The target is a bacterial carboxymuconolactone decarboxylase family protein.

Target sequence: MNLFDTLAVHKRLFWSWLPFSGMLLGGGRIPRQDTEMIILRVAYLCECEYELQHHTRIARRFRLDDVWQQKICSYPDYSGLTHRQEALLQAVDEMVLSRTISDDTWAELAVYLDKKQCVEFAMLVSQYEALATTIATLRIQTDFA

Starting antibody Fv, with each chain numbered sequentially: VH: EVQLQESGPSLVKPSQTLSLTCSVTGDSNSLPGWSWIRKFPGNKLEYMGYIIYRDYTYYHPSLKSRISITRDTSKNQYYLQLNSVTTEDTATYYCASYTGTVWGAGTTVTVSS VL: DIVLTQSPATLSVTPGDSVSLSCRASQSVFIFLHWYQQKSHESPRLLIKYASTRESGIPSRFSGSGSGTDFTLSINSVETEDFGMYFCQQHSFRSSTFGGGTKLEIK

A model of the two together, with the target as the first chain:
């Protein structure tokens, strides 16, 4: 993976980053299907092809098929989403576009996420937005054709 | 069912401002954003821009200095202004949903002295 | 700016022929490429979204393929109602552009 090869040039940072990133991806309290949905939405909004390529492939393993991924990659269209999915994606959209969420969006998010999950959600969105910036800045090339 | 209708002048003089209105009827809650597209003589389409959630806008780079897309949600109307028009702005102007699933019938605007 | 180059500019065919229309992007658009049909005196009509997903109500003879920079719209057994203009569109969150179009006409 070009991402890992590039980040591993700075070995101390890479070995600190890798466990943290792995915890957000597979070790958290947010169901993995929702985590992949959130990551795909961030990648779409940030126009990060590197993460789009990887996470469209990963999402299929968690039963997020192409039709579902197209709904996620269609801002601001929330049609066909569950109330939970809409609440999550609206919060992602506001975080990426406005760098916070409104009180109404927070209230809706808190219907579906407990306190630990709210912290995890904010860290997940922020981490993948920062990762998209890092990938673009370092000109990390995609791994697939 | 959502319906879109463009309205405005069919003839505009060079150097004037072209102003068009898109009126939306039907269940507009399900369509959060709107686009303006134009078709030139010779069958070329140009995506002019959009307006979506919280008045975020996008404008085609070639138009950015002279285009404005705005809305009035109380009237369910969306507006296009194109300043300093030339004969090269002669086209059929369409409003459409942001996703391209619903289109107006189009309005032909001629820019001529 | 992302430039979409459609080829051929004109394609003359007999009803019943199968055809392929090309759209090439100047830089990758991933799968965020869409296909429209426009017949004379009509508004554009969305055919294919996200490179390969047929819009509801579109006949199964239309299909799309590709990702990245090279995309194809295929029409299996062209019908007389299919003649007209075909446009590709890239539509990412931050930008949207159309290709120059392909005219599909009767031979």
């Amino acid at each position: 993976m070009n991402l890992f090869d590039t980040l591993a040039v700075h070995k101390r940072l890479f070995w600190s980053w890798l466990p943290f990133s792995g915890m957000l991806l597979g070790g958290g309290r947010i169901p993995r299907q929702d985590t992949e949905m959130i990551i795909l939405r961030v990648a779409y909004l940030c126009e990060c092809e590197y993460e789009l390529q990887h996470h469209t492939r990963i999402a299929r393993r968690f039963r997020l098929d192409d039709v579902w991924q197209q709904k996620i990659c269609s801002y601001p269209d929330y049609s066909g989403l569950t109330h939970r999915q809409e609440a999550l994606l609206q919060a992602v959209d506001e975080m990426v576009l406005s760098r916070t969420i409104s009180d109404d969006t927070w209230a809706e998010l808190a219907v579906y996420l407990d306190k630990k999950q709210c912290v995890e959600f904010a860290m997940l969105v922020s981490q993948y937005e920062a990762l998209a910036t890092t990938i673009a800045t370092l000109r990390i090339q995609t791994d697939f054709a | 069912e959502v319906q879109l209708q463009e309205s405005g002048p069919s003839l505009v003089k060079p150097s004037q401002t072209l102003s068009l209105t898109c009126s939306v009827t039907g269940d507009s809650n399900s369509l959060p954003g709107w686009s303006w597209i134009r078709k030139f003589p010779g069958n070329k389409l140009e995506y002019m821009g959009y307006i979506i959630y919280r008045d975020y806008t996008y404008y085609h780079p070639s138009l950015k200095s002279r285009i404005s897309i705005t809305r009035d949600t109380s009237k369910n109307q969306y507006y296009l202004q194109l300043n300093s028009v030339t004969t090269e702005d002669t086209a059929t102007y369409y409003c459409a949903s942001y996703t391209g699933t619903v289109w107006g019938a189009g309005t032909t605007v001629t820019v001529s002295s | 700016d992302i430039v979409l180059t459609q080829s051929p500019a004109t394609l003359s065919v007999t009803p019943g022929d199968s055809v392929s229309l090309s759209c090439r992007a100047s830089q990758s658009v991933f799968i965020f490429l869409h296909w429209y049909q426009q017949k004379s005196h009509e508004s554009p009509r969305l055919l294919i979204k996200y490179a390969s997903t047929r819009e509801s109500g579109i006949p199964s003879r239309f299909s799309g393929s590709g990702s990245g920079t090279d995309f194809t719209l295929s029409i299996n057994s062209v019908e007389t109602e299919d003649f007209g203009m075909y446009f590709c569109q890239q539509h990412s969150f931050r930008s949207s552009t159309f290709g120059g179009g392909t005219k599909l006409e009767i031979k």

All structures and binding effects here are model predictions, so experiments could show something different.

## Round 1: Heavy-chain 54 and 58

Heavy-chain Arg54 packs against target Glu94, forms a salt bridge with it and hydrogen-bonds to Ser98. Heavy-chain Tyr58 has no steady target contact. Do lysine in place of Arg54 and alanine in place of Tyr58 make a better binder?

Prediction: Yes, they do. Lys54 keeps only the salt bridge and Ala58 makes no steady contact, so the contacts don't explain the gain. This variant becomes the reference, the design to build on and compare against.

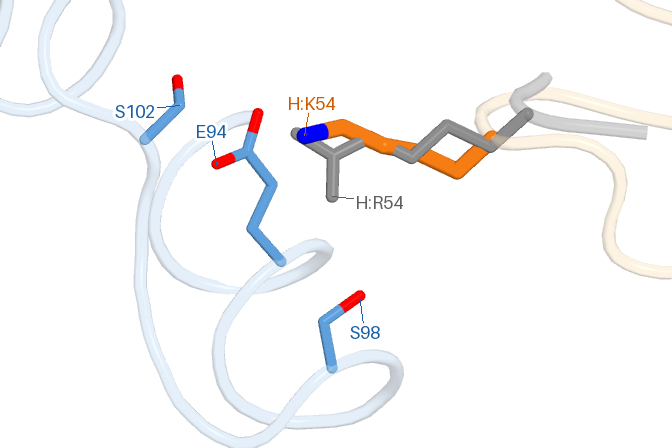
Lysine (orange) in place of heavy-chain Arg54 (gray), with target Glu94, Ser98 and Ser102 (blue). The close-ups each come from a single predicted structure, whose polar contacts are dashed; a bond that most other predictions lack is treated as absent in the text.

## Round 2: Light-chain 50 and 94

Light-chain Tyr50 rests on target Gln70 and hydrogen-bonds to Ser74 and the Cys73 backbone. Light-chain Arg94 lies against target Glu47, hydrogen-bonding through its own backbone. Do asparagine in place of Tyr50 and leucine in place of Arg94 improve binding?

Prediction: No, they make it far worse. No reliable pose emerges. Asparagine may be too short to reach tyrosine's partners, and leucine removes a positive charge beside an acidic residue.

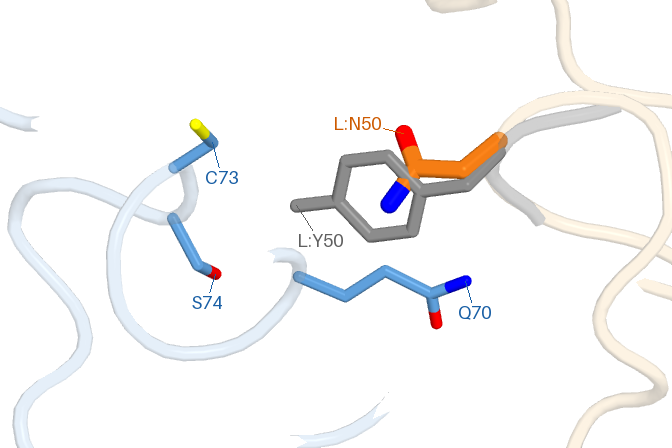
Asparagine in place of light-chain Tyr50, overlaid on the reference pose, with target Gln70, Cys73 and Ser74.

## Round 3: Heavy-chain 52, light-chain 30

Heavy-chain Ile52 touches target Tyr75 and Pro76, while light-chain Phe30 covers Glu49, Leu52, Gln53 and Thr56 on a target helix. What is the net effect of tyrosine in place of Ile52 and lysine in place of Phe30?

Prediction: A large loss in binding. The antibody's placement becomes uncertain. Lysine probably cannot match the ring's broad packing surface, and tyrosine may crowd the target loop.

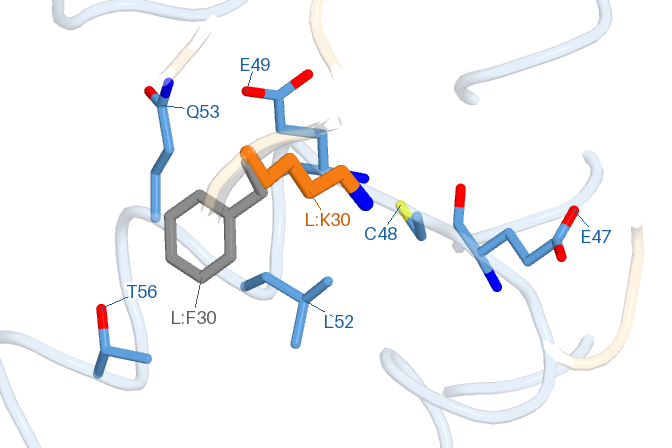
Lysine in place of light-chain Phe30, overlaid on the reference pose, with target Glu49, Leu52, Gln53 and Thr56.

## Round 4: Heavy-chain 32 and 98

Heavy-chain Pro32 sits against target Pro76 and Asp77, and heavy-chain Tyr98 also meets Pro76. What's the verdict on lysine in place of Pro32 and phenylalanine in place of Tyr98?

Prediction: Neutral, with binding about the same. Lys32 meets target Tyr78, Phe98 touches Tyr75 and Pro76, and heavy-chain Ser30 gains hydrogen bonds to target Tyr78 and Ser79. The exchange of contacts seems roughly even, and neither edit is kept.

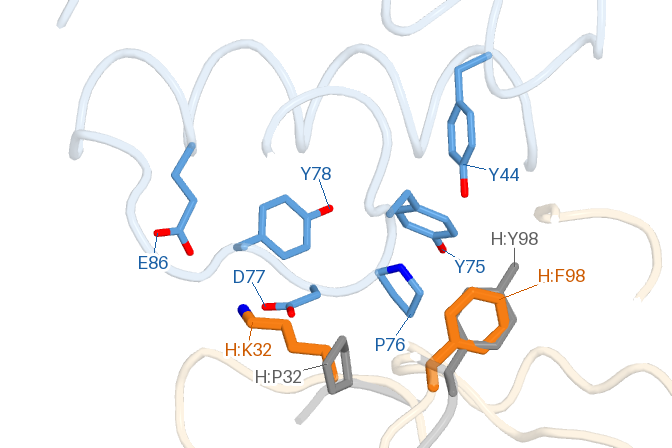
Lysine and phenylalanine in place of heavy-chain Pro32 and Tyr98, with target Tyr75 through Tyr78.

## Round 5: Heavy-chain 33, light-chain 31

Neither heavy-chain Gly33 nor light-chain Ile31 consistently touches the target. Do alanine in place of Gly33 and methionine in place of Ile31 make a better binder?

Prediction: Yes, a far better one. Ala33 only grazes target Pro76, and Met31 has no steady contact. Elsewhere, heavy-chain Tyr50 reaches target Pro76 and heavy-chain Tyr53 reaches Tyr78 and Gln90, while light-chain Ser92 loses its hydrogen bond to target Glu47. Alanine may steady its loop, being less flexible than glycine, but either edit could be responsible. Both join the reference.

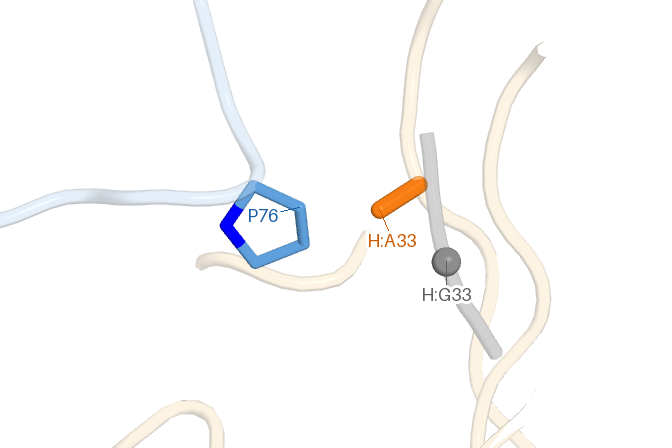
Alanine in place of heavy-chain Gly33, with target Pro76.

## Round 6: Position 50 in both chains

Heavy-chain Tyr50 leans on target Pro76. Light-chain Tyr50 touches target Gln70 and hydrogen-bonds to Ser74. Do alanine in place of the former and lysine in place of the latter improve binding?

Prediction: No, they make it worse. Lys50 keeps both partners and bonds to the target's Cys73 backbone, but Ala50 loses contact and the pose shifts. Reduced packing around target Pro76 may contribute.

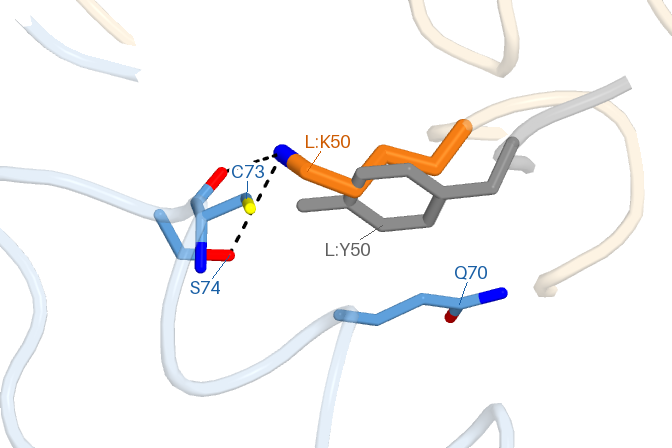
Lysine in place of light-chain Tyr50, with target Gln70, Cys73 and Ser74.

## Round 7: Light-chain 28 and 53

Light-chain Ser28 and Thr53 hydrogen-bond to target Glu49 and Gln70, respectively. What is the net effect of aspartate in place of Ser28 and leucine in place of Thr53?

Prediction: A large loss in binding. The model finds no convincing arrangement. Aspartate probably repels Glu49, and leucine's side chain cannot hydrogen-bond.

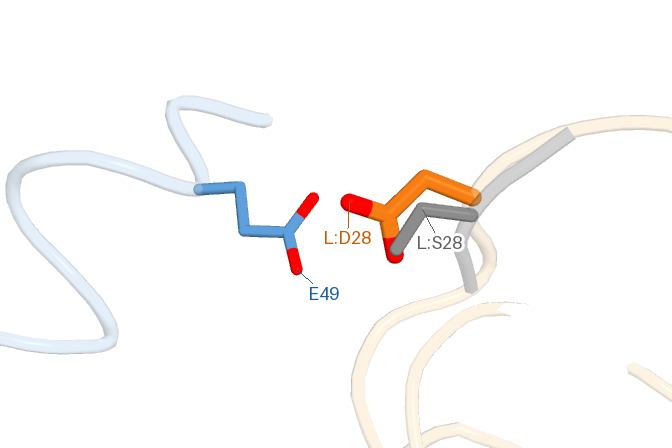
Aspartate in place of light-chain Ser28, overlaid on the reference pose, with target Glu49.

## Round 8: Heavy-chain 52, light-chain 30

Heavy-chain Ile52 contacts target Pro76, and light-chain Phe30 still covers the target helix. What's the verdict on leucine in place of Ile52 and histidine in place of Phe30?

Prediction: Unfavorable, with much weaker binding. Leu52 touches target Tyr75 and Pro76. His30 keeps target Leu52 and Thr56 but loses Glu49 and Gln53. A smaller, more polar ring may fit less well, though heavy-chain Tyr50 and Tyr53 also lose contacts.

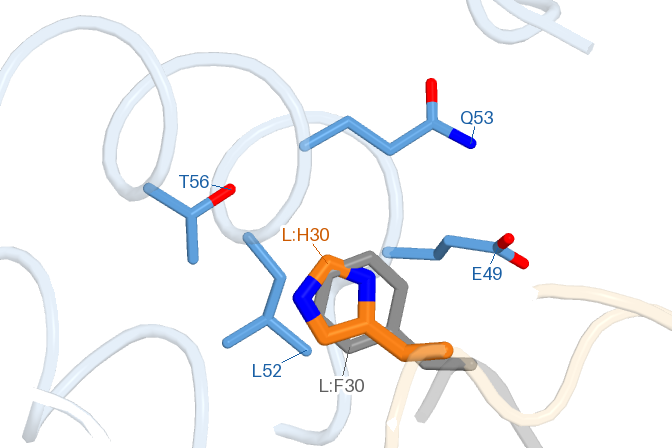
Histidine in place of light-chain Phe30, with target Glu49, Leu52, Gln53 and Thr56.

## Round 9: Light-chain 30 and 53

Light-chain Phe30 lies over the patch around target Leu52, and light-chain Thr53 bonds to target Gln70. Do tyrosine in place of Phe30 and isoleucine in place of Thr53 make a better binder?

Prediction: No, a far worse one. The pose is unreliable. Tyrosine's added hydroxyl may not fit, or threonine's lost hydroxyl may matter, as round 7 also suggests.

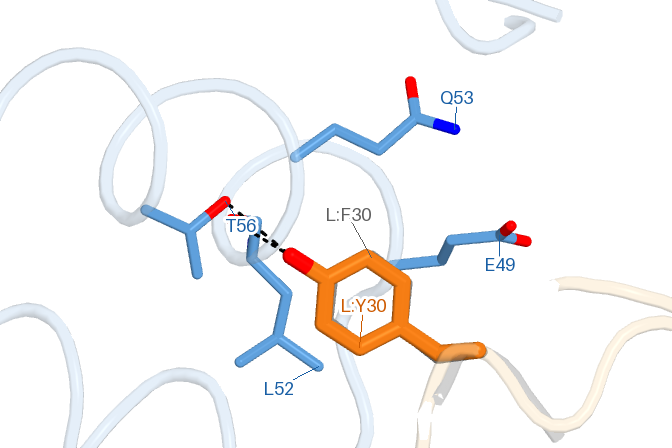
Tyrosine in place of light-chain Phe30, with target Glu49, Leu52, Gln53 and Thr56.

## Round 10: Light-chain 30 and 92

While light-chain Phe30 spans its helical patch, light-chain Ser92 only brushes target Tyr44 and Glu47. Do valine in place of Phe30 and leucine in place of Ser92 improve binding?

Prediction: No, they make it much worse. The antibody cannot be placed with confidence. Valine is probably too small for the patch, and nonpolar leucine may sit poorly beside Glu47.

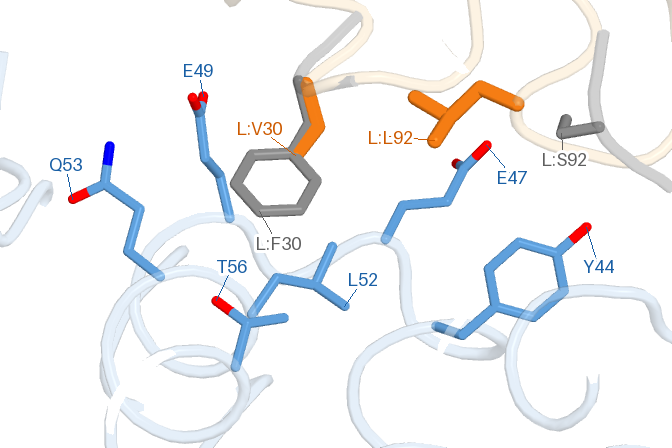
Valine and leucine in place of light-chain Phe30 and Ser92, overlaid on the reference pose, with target Tyr44, Glu47 and Leu52.

## Round 11: Light-chain 50 and 93

Light-chain Tyr50 engages target Gln70 and Ser74, and light-chain Phe93 nestles among target Tyr44, Leu45, Tyr75 and Leu97. What is the net effect of lysine in place of Tyr50 and isoleucine in place of Phe93?

Prediction: A large loss in binding. There is no dependable pose. The same lysine retains its contacts in round 6, so isoleucine may be underfilling the hydrophobic pocket, although neither edit is tested alone.

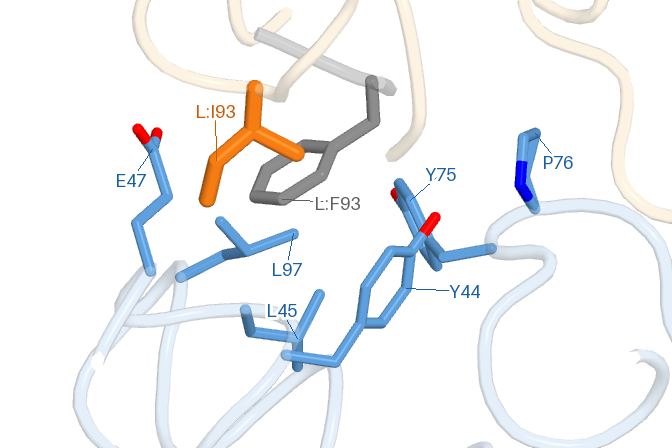
Isoleucine in place of light-chain Phe93, with target Tyr44, Leu45, Tyr75 and Leu97.

## Round 12: Heavy-chain 31, light-chain 92

Heavy-chain Leu31 has no lasting target contact, and light-chain Ser92 just skims target Tyr44 and Glu47. What's the verdict on serine in place of Leu31 and lysine in place of Ser92?

Prediction: Favorable, as binding improves. Lys92 packs against Glu47, and the pose shifts, moving heavy-chain Ile52 and Tyr53 onto target Tyr75. Charge attraction may help, though no salt bridge appears at Lys92 and Ser31 could contribute. Both edits join the reference.

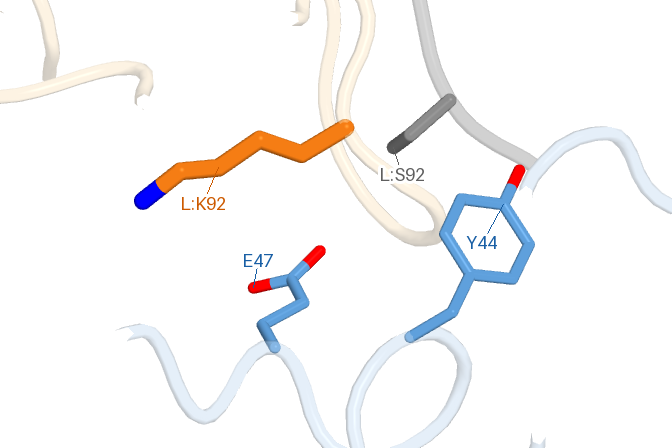
Lysine in place of light-chain Ser92, with target Tyr44 and Glu47.

## Round 13: Light-chain 32 and 50

Light-chain Phe32 contacts target Tyr44, Leu52 and Cys73. Light-chain Tyr50 now hydrogen-bonds to target Ser74 and the backbones of Gln70 and Cys73. Do tryptophan in place of Phe32 and serine in place of Tyr50 make a better binder?

Prediction: No, a much worse one. Trp32 keeps the same partners, but Ser50 reaches only Gln70, and hydrogen bonds elsewhere to target Tyr44 and Glu49 disappear. Serine's short reach or tryptophan's bulk could be responsible.

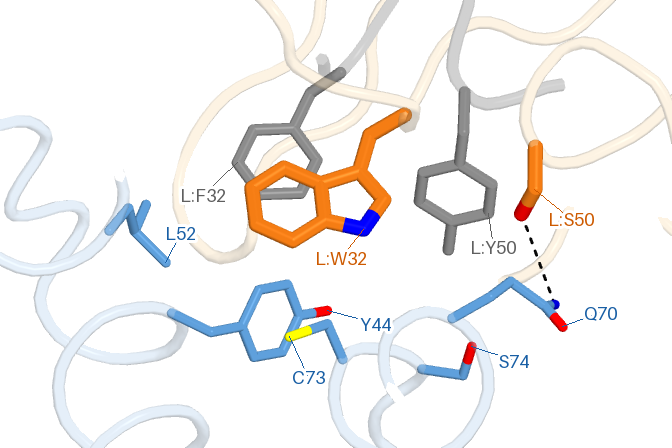
Tryptophan and serine in place of light-chain Phe32 and Tyr50, with target Tyr44, Leu52, Gln70, Cys73 and Ser74.

## Round 14: Light-chain 28 and 50

Light-chain Ser28 bonds to target Glu49, and light-chain Tyr50 to target Gln70, Cys73 and Ser74. Do glycine in place of Ser28 and leucine in place of Tyr50 improve binding?

Prediction: No, they make it far worse. Gly28 hardly reaches Glu49, and Leu50 merely rests on Gln70. The hydrogen bonds lost at both sites are the likely cause.

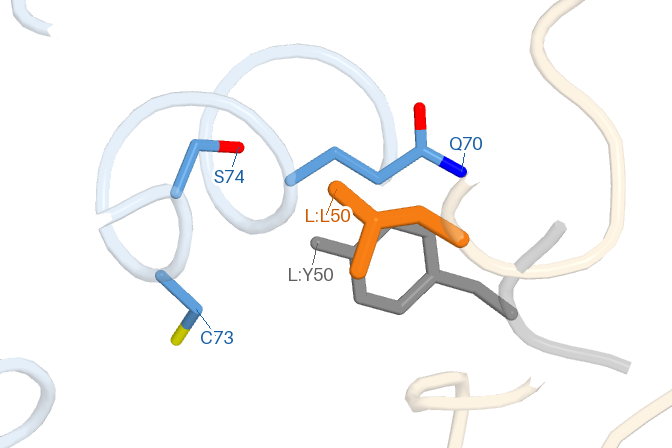
Leucine in place of light-chain Tyr50, with target Gln70, Cys73 and Ser74.

## The final design

The round 12 reference is the best overall, predicted to bind far better than the start. It carries heavy-chain Ser31, Ala33, Lys54 and Ala58, plus light-chain Met31 and Lys92.

Final sequence: VH: EVQLQESGPSLVKPSQTLSLTCSVTGDSNSSPAWSWIRKFPGNKLEYMGYIIYKDYTAYHPSLKSRISITRDTSKNQYYLQLNSVTTEDTATYYCASYTGTVWGAGTTVTVSS VL: DIVLTQSPATLSVTPGDSVSLSCRASQSVFMFLHWYQQKSHESPRLLIKYASTRESGIPSRFSGSGSGTDFTLSINSVETEDFGMYFCQQHKFRSSTFGGGTKLEIK

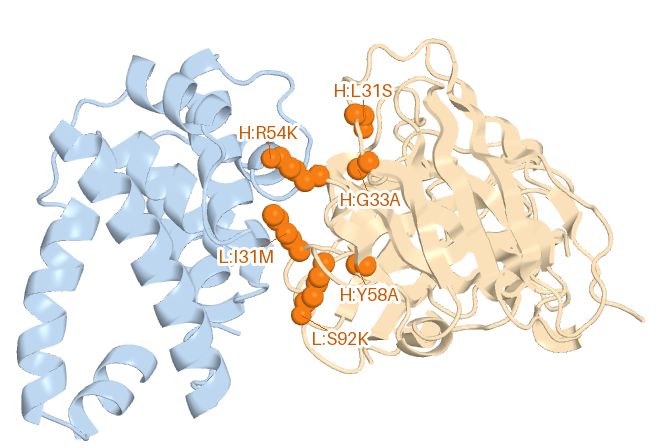
The final complex, with the target pale blue, the antibody pale orange and changed side chains as orange spheres.

## What this target wants

The predictions favor an aromatic light-chain core: Phe30 and Phe32 around target Leu52, Phe93 in the hydrophobic pocket, and Tyr50 hydrogen-bonding to target Gln70, Cys73 and Ser74. Around it, they favor small hydroxyl side chains at light-chain 28 and 53, and positive ones at light-chain 92 and 94 beside target Glu47.

On the heavy chain, the favored design sets compact Pro32 and Ala33 against target Pro76, and bulkier Ile52, Tyr53 and Tyr98 against target Tyr75. Those two antibody tyrosines also hydrogen-bond to target Glu94 and Tyr44, respectively.

Because the edits come in pairs, these preferences are inferences. Still, the predictions argue against replacing the light-chain aromatics, removing the nearby hydroxyls or placing negative charge beside target Glu49. They favor keeping the core intact and exploring its edges.